A leucine in a loop of the target, a site-specific integrase from Pseudomonadota, lay at the centre of this site, surrounded by side chains from a nanobody (VHH). All structures and binding outcomes here were computed, not measured.

Target sequence: MGSVDQYLKAAERENTLLSYASAVRHFEEEWKGLLPASSDAVARYLADYAATLSGSTLRHRLAALSRWHVDQGFTDPTKSPTIRQLLKGIRSVHNAPEKKARPLELDVLERVDAW

Starting nanobody: EVQLVESGGGLVQAGGSLRLSCAASGFTGRVPQSGWYRQAPGKQRVVVASIYDSGYTNYPDSVKGRFTISRDNAKNTVYLQMNSLKPEDTAVYYCAKEERRTSKTSSHWGQGTQVTVSS

The predicted pose of the binder on its target:
């Protein structure tokens, strides 16, 4: 179990790095954004995908763009009040809060998957 | 059809200057960002200057203080003034512009212009 955990963690770390590279590539190649980006461009990028992507995926894409800018020595476009307000607005409009599924100790026993 | 045409490249001695131009046509949407990029043989293409519709500009440390991006909106032209050129600045230089239509975003690239800086 310990050695299996070691290899599983290494695979997760590699997947995160590949996922960050994929997110930056999506911004540049699919969305056709130019890098380095402005906060306005990042905001428009997130808004264009707000109806189809989860909040956690949007935050992942934001983190990838943030790392790319910081690693290149540019001002981080993701650290602005505009981005924070946009994320709040996206959550309000599309309502994907982190809600815990309630355990079903309940009498209502047969339907766990319905949530 | 969007077209971007770079000009102004050439051979120059170290310490010299060049001014690149990027003439644009065919845009129907807004152009919130333009930039200059360069690619040396065997290397990845990298940004050297960006300008946004707000007038804000951005430069990597390697060219800061030597390169200046500017624009003339009446002529649909973006410029790169390159001063104190070094052999390390030798590359093909490309301009690129973001186009925004309603909710669709795209980028357009020129064919590039060669800049060669000799010692």
């Amino acid at each position: 179990m310990g050695s299996v955990d070691q290899y599983l963690k290494a695979a997760e770390r590699e997947n995160t790095l590949l996922s960050y590279a994929s997110a930056v590539r999506h911004f540049e190649e699919e969305w056709k954004g130019l890098l380095p980006a402005s906060s306005d461009a990042v905001a428009r990028y997130l808004a264009d995908y707000a109806a189809t992507l989860s909040g956690s995926t949007l935050r992942h894409r934001l983190a990838a763009l943030s790392r790319w800018h910081v690693d290149q020595g540019f001002t981080d476009p993701t650290k602005s009040p505009t981005i924070r307000q946009l994320l709040k607005g996206i959550r309000s409009v599309h309502n994907a809060p982190e809600k815990k599924a309630r355990p079903l100790e309940l009498d209502v026993l047969e339907r766990v998957d319905a949530w | 059809e969007v077209q971007l045409v770079e000009s102004g490249g050439g051979l120059v001695q170290a310490g010299g200057s060049l001014r690149l131009s990027c003439a644009a046509s065919g845009f129907t949407g807004r152009v919130p960002q333009s930039g200059w990029y360069r690619q040396a043989p065997g290397k990845q293409r990298v940004v050297v200057a960006s300008i946004y519709d707000s007038g804000y500009t951005n430069y990597p440390d390697s060219v800061k203080g030597r390169f200046t991006i500017s624009r003339d909106n009446a002529k649909n032209t973006v410029y790169l003034q390159m001063n104190s050129l070094k052999p390390e600045d030798t590359a093909v230089y490309y301009c690129a512009k973001e186009e925004r239509r309603t909710s669709k975003t795209s980028s357009h690239w020129g064919q590039g212009t060669q800049v060669t800086v000799s010692s």

With each chain numbered sequentially, that leucine was target Leu34. Binder Gln33, Ala96, Glu98, Ser107 and Trp109 enclosed it, while binder Val47, Asn58 and Pro60 rested against target Phe74. Each variant was made from, and compared with, the working design, meaning the best so far.

## p.Thr102Gly

Binder Thr102, in CDR3, had no consistent target contact. Substituting glycine was predicted to be neutral for binding, and the working design stayed unchanged. The Gly102 backbone hydrogen-bonded to target Arg44, apparently without net benefit.

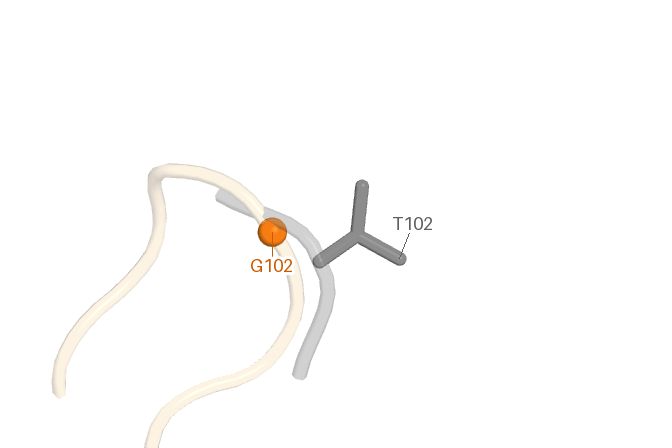
The p.Thr102Gly site, with the old side chain gray, the new residue orange and no target residue (blue in other close-ups) near enough to draw. Only one of the repeated predictions is pictured each time, with dashes for its possible hydrogen bonds; the text goes by what most predictions agree on, which may be fewer bonds.

## p.Lys97Ala

Binder Lys97, in CDR3, only grazed target Leu34. In the alanine variant, predicted recognition of the target was intact, and the substitution was not kept. Ala97 grazed Leu34 too, suggesting that the long lysine side chain added little.

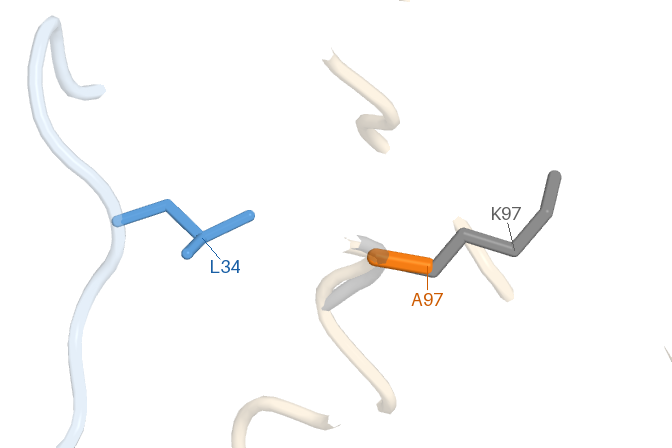
The p.Lys97Ala substitution beside target Leu34.

## p.Ser103Arg

Binder Ser103, in CDR3, brushed target Asp48. Under p.Ser103Arg, modelled affinity held steady, and serine stayed. The arginine found no lasting partner, which probably explained why its charge brought nothing.

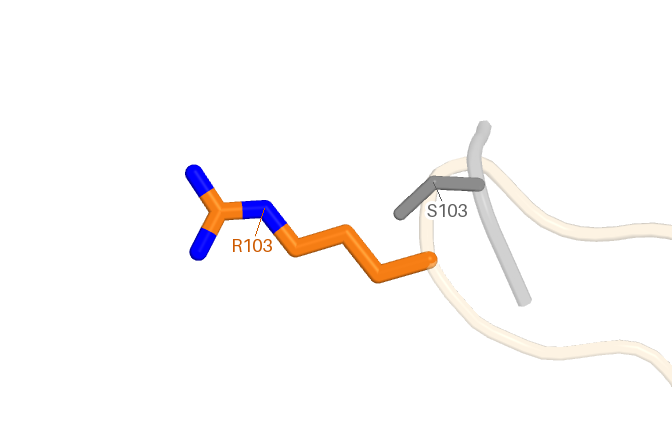
The p.Ser103Arg site, with no target residue close enough to draw.

## p.Ala96Trp

Binder Ala96, at the base of CDR3, sat against target Leu34. Tryptophan here was predicted to be highly detrimental to binding and was dropped. The complex could not be modelled reliably; the indole probably could not fit a space suited to a methyl group.

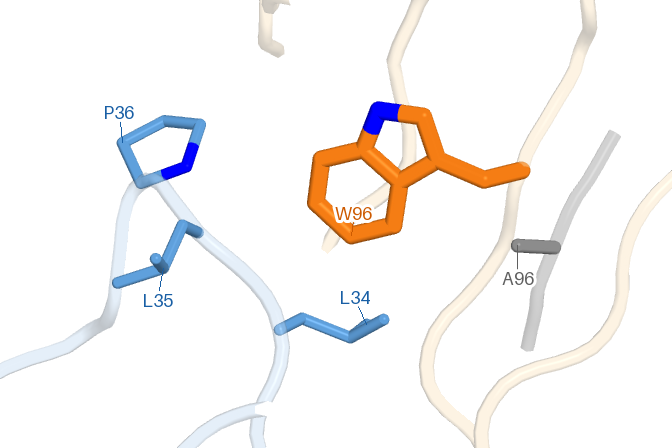
The p.Ala96Trp substitution with target Leu34, Leu35 and Pro36.

## p.Glu98Trp

Binder Glu98, in CDR3, also lay against target Leu34. In the tryptophan variant, predicted recognition was far poorer, so glutamate stayed. No dependable binding arrangement emerged, perhaps because this position needed a flexible, polar side chain.

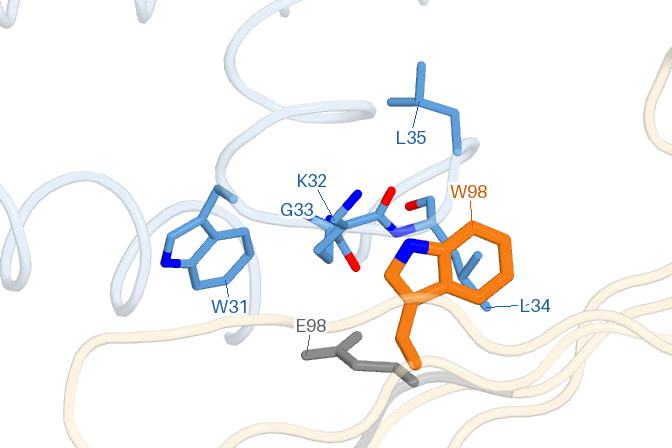
The p.Glu98Trp variant laid onto the earlier pose, beside target Trp31 through Leu35.

## p.Ser106Thr

Binder Ser106, in CDR3, made only glancing contact with target Lys32. Under p.Ser106Thr, predicted affinity went up, and this variant became the working design. Thr106 touched Lys32 just as lightly, so contacts did not explain the gain. Its small, beta-branched side chain may have steadied the local backbone.

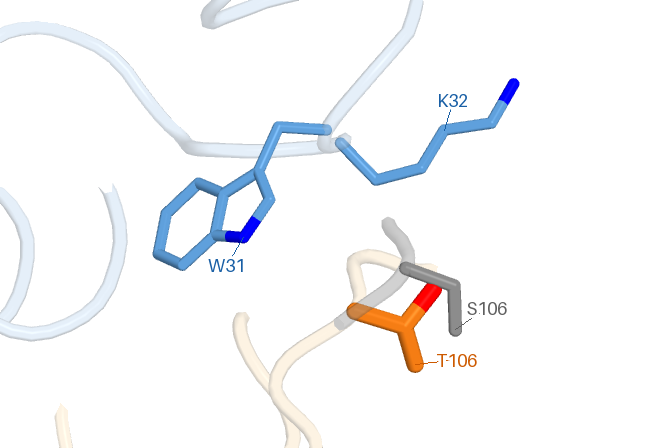
The p.Ser106Thr substitution near target Trp31 and Lys32.

## p.Glu98Ile

Isoleucine replaced binder Glu98, the CDR3 neighbour of target Leu34. This was predicted to be strongly detrimental to binding and was discarded. Again, the binder could not be placed with confidence. Since both hydrophobic replacements failed, glutamate's polarity or flexibility probably mattered more than added nonpolar surface.

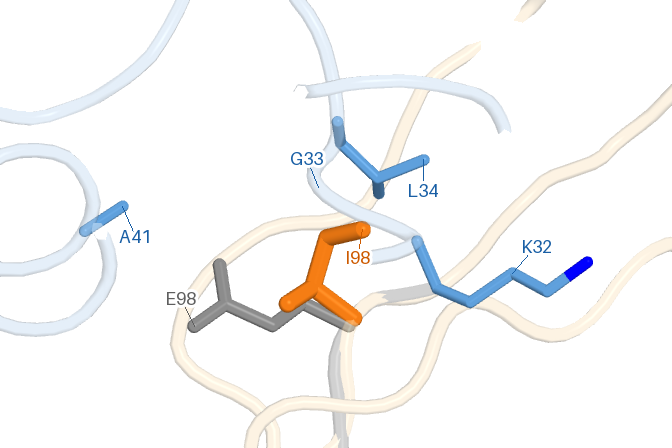
The p.Glu98Ile variant laid onto the earlier pose, with target Lys32, Gly33, Leu34 and Ala41.

## p.Thr106Trp

Binder Thr106 skimmed target Lys32. In the tryptophan variant, modelled recognition was much poorer, and threonine was retained. Trp106 kept the same faint contact, leaving the loss unexplained at the interface. Its bulk may have disturbed the shape of CDR3.

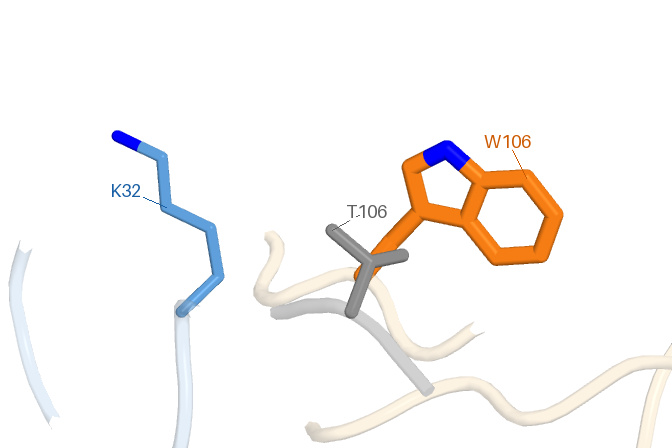
The p.Thr106Trp substitution beside target Lys32.

## p.Arg101Tyr

Binder Arg101, in CDR3, scarcely reached target Arg44. Under p.Arg101Tyr, expected affinity was about the same, and the substitution was not carried forward. Tyr101 made no persistent target contact, so neither side chain seemed to contribute much.

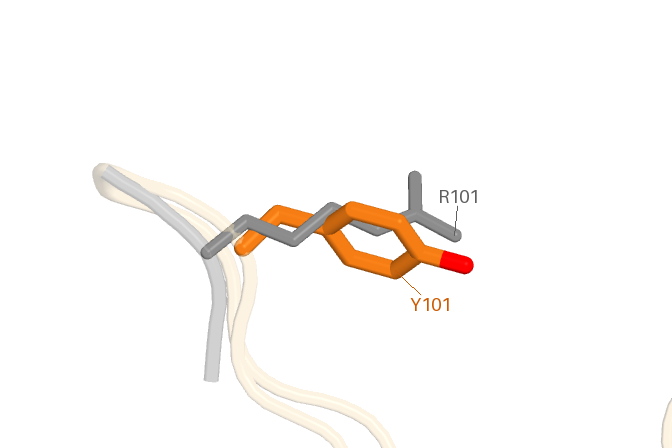
The p.Arg101Tyr site, with no target residue within drawing range.

## p.Tyr52Val

Binder Tyr52, in CDR2, hydrogen-bonded to the backbone of target Pro36 and leaned on target Ser38. Valine was predicted to be neutral for binding and was not adopted. Val52 hardly reached Ser38, and binder Gln33 lost its packing against target Leu34. New hydrogen bonds, from binder Glu98 to target Ser38 and from the binder Arg101 backbone to target Arg44, may have compensated.

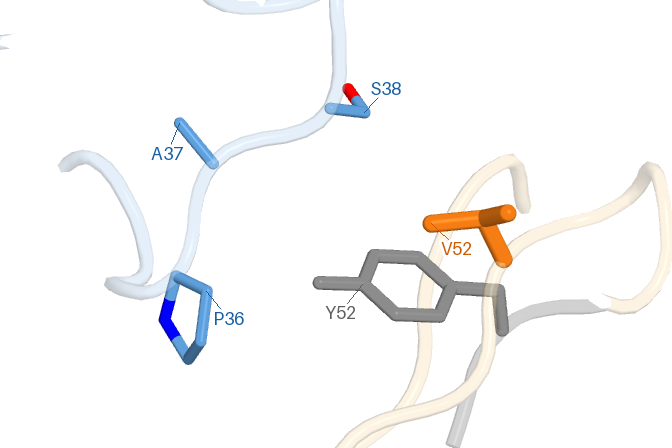
The p.Tyr52Val substitution with target Pro36, Ala37 and Ser38.

## p.Thr106Glu

Glutamate replaced binder Thr106, which lightly touched target Lys32. Predicted recognition in this variant was poorer, so threonine stayed. Glu106 formed no stable target contact despite the lysine's opposite charge. This fitted the idea that the position served loop shape more than direct contact.

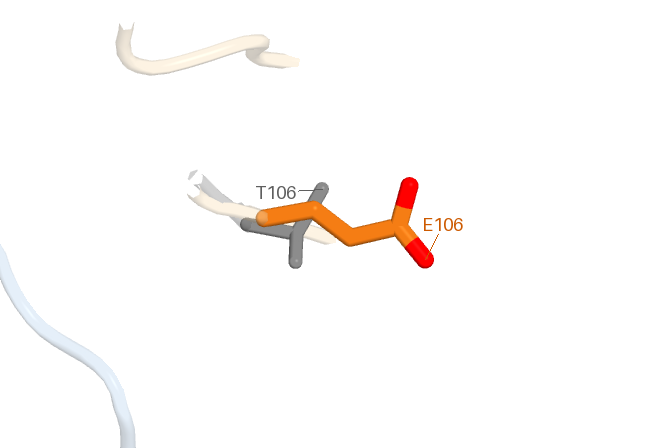
The p.Thr106Glu site, with no target residue near enough to show.

## p.Ser107Met

In the working design, binder Ser107 of CDR3 hydrogen-bonded to the backbone of target Lys32 and nestled against target Leu34. Under p.Ser107Met, computed affinity fell sharply, and the variant was set aside. Met107 held no steady contact, and the binder shifted. Binder Val47 left target Phe74, while binder Tyr52 and Tyr56 lost hydrogen bonds to the target's Pro36 backbone and Thr75, respectively. Methionine, longer and lacking a hydroxyl, probably could not sit so close to the target loop.

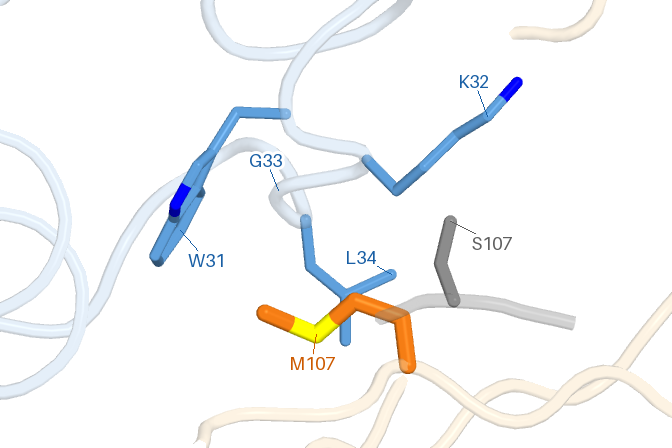
The p.Ser107Met substitution with target Trp31, Lys32, Gly33 and Leu34.

## p.Ser107Glu

Glutamate replaced binder Ser107, the partner of the target's Lys32 backbone and Leu34. It was predicted to be severely detrimental to binding, and serine remained. Glu107 pressed against both residues but lacked the hydrogen bond, while binder Lys64 gained one to the backbone of target Gly73. Both substitutions here pointed to a need for a small hydrogen-bond donor.

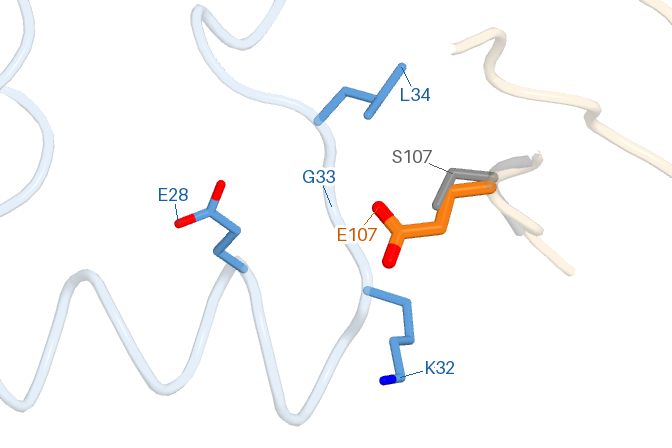
The p.Ser107Glu substitution with target Glu28, Lys32, Gly33 and Leu34.

## p.Asn58Asp

Binder Asn58, in CDR2, rested on target Pro36 and Phe74. In the aspartate variant, predicted recognition was far poorer, so asparagine stayed. Asp58 kept Phe74, lost Pro36 and hydrogen-bonded to the backbone and side chain of target Thr75. Binder Asp61 and Lys64 gained hydrogen bonds to the target backbone at Gln72 and Gly73, but binder Tyr52 lost its bond to Pro36. Placing a charge beside nonpolar rings may have cost more than the new bonds returned.

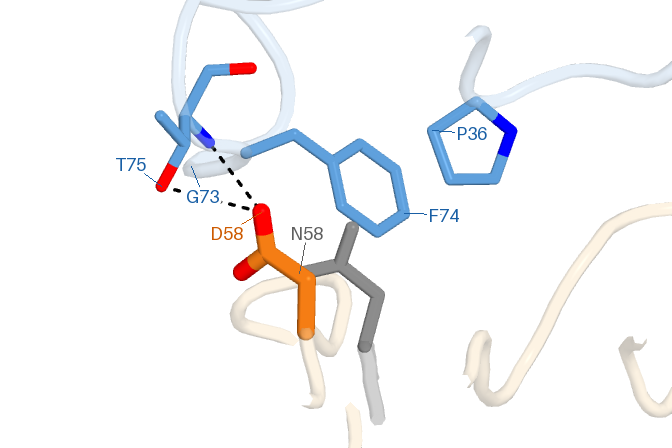
The p.Asn58Asp substitution with target Pro36, Gly73, Phe74 and Thr75.

## p.Gln33Phe

Binder Gln33, in CDR1, lay along target Leu34 and hydrogen-bonded to the backbone of target Pro36. Under p.Gln33Phe, modelled affinity went down, and glutamine was kept. Phe33 retained only the Leu34 packing, and binder Tyr52 and Asn58 also lost their hold on Pro36. Tyr52 bonded to the target Ala37 backbone instead, binder Arg100 formed a salt bridge with target Asp113, and the binder Arg101 backbone bonded to target Arg44. These gains apparently could not replace the grip around Pro36.

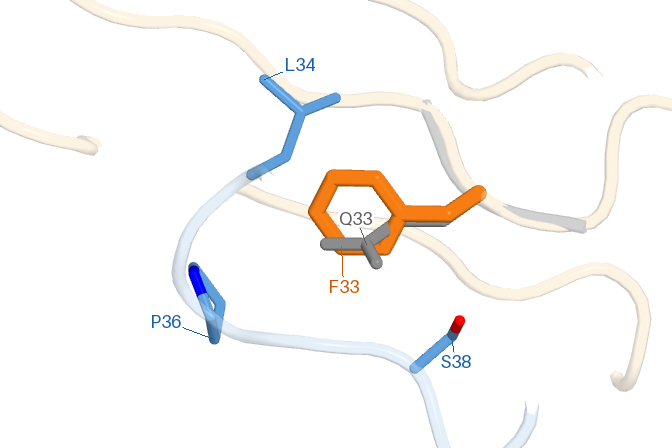
The p.Gln33Phe substitution with target Leu34, Pro36 and Ser38.

## p.Tyr52Leu

Leucine replaced binder Tyr52, which contacted the target's Pro36 backbone and Ser38. It was predicted to be beneficial for binding and entered the working design. Leu52 gave up the hydrogen bond but stayed against Ser38. Binder Arg30 gained a salt bridge with target Asp40, and binder Pro32 settled against that aspartate. Binder Asn58 bonded to the backbone of target Thr75, while binder Tyr56 lost its bond to that residue. Leucine may have let CDR1 approach while preserving packing that the shorter valine could not.

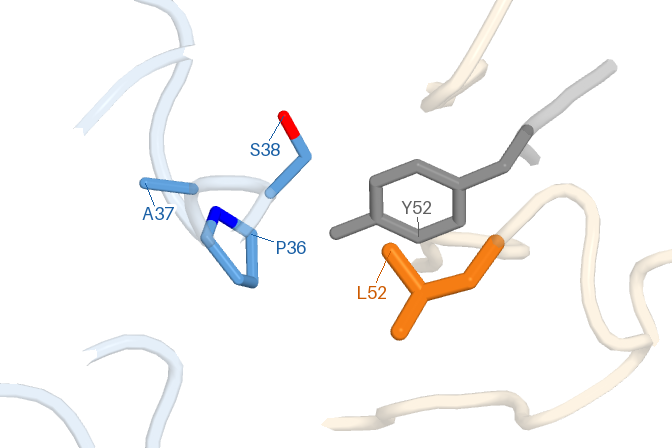
The p.Tyr52Leu substitution with target Pro36, Ala37 and Ser38.

## Overall design and target preferences

The best design was p.Tyr52Leu/p.Ser106Thr, which had a confidently modelled interface and ranked far above the start in predicted binding.

Final nanobody: EVQLVESGGGLVQAGGSLRLSCAASGFTGRVPQSGWYRQAPGKQRVVVASILDSGYTNYPDSVKGRFTISRDNAKNTVYLQMNSLKPEDTAVYYCAKEERRTSKTTSHWGQGTQVTVSS

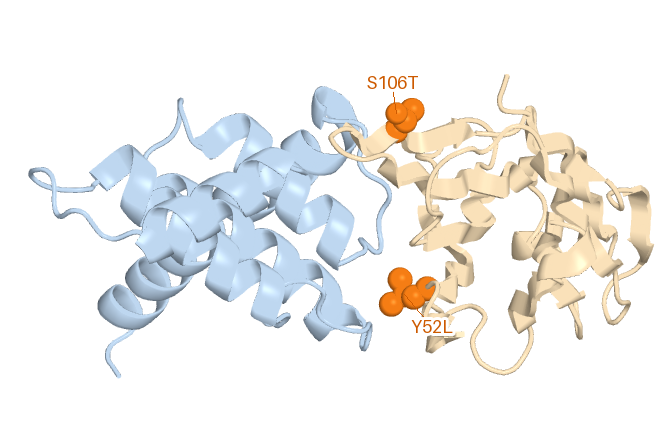
The final complex, with the target pale blue, the binder pale orange and binder Leu52 and Thr106 as orange spheres.

The predictions favored a close fit around target Leu34, with small side chains at binder Ala96 and Ser107 alongside Trp109. They also favored hydrogen bonds from binder Gln33, Tyr37 and Ser107 to that loop's backbone, and a polar Glu98, which finally bonded to target Ser38. Binder Val47, Ser50, Pro60 and an uncharged Asn58 covered the target's Pro36 and Phe74 patch, although only Asn58 among these was varied.

Of the residues tried, the models preferred a medium-sized aliphatic leucine at binder position 52 and a compact threonine at 106, and were indifferent to the substitutions at 97 and 101 to 103. They argued against bulk at 96, long side chains at 106 or 107, hydrophobic replacements at 33 or 98, and a negative charge at 58, even where new contacts appeared elsewhere.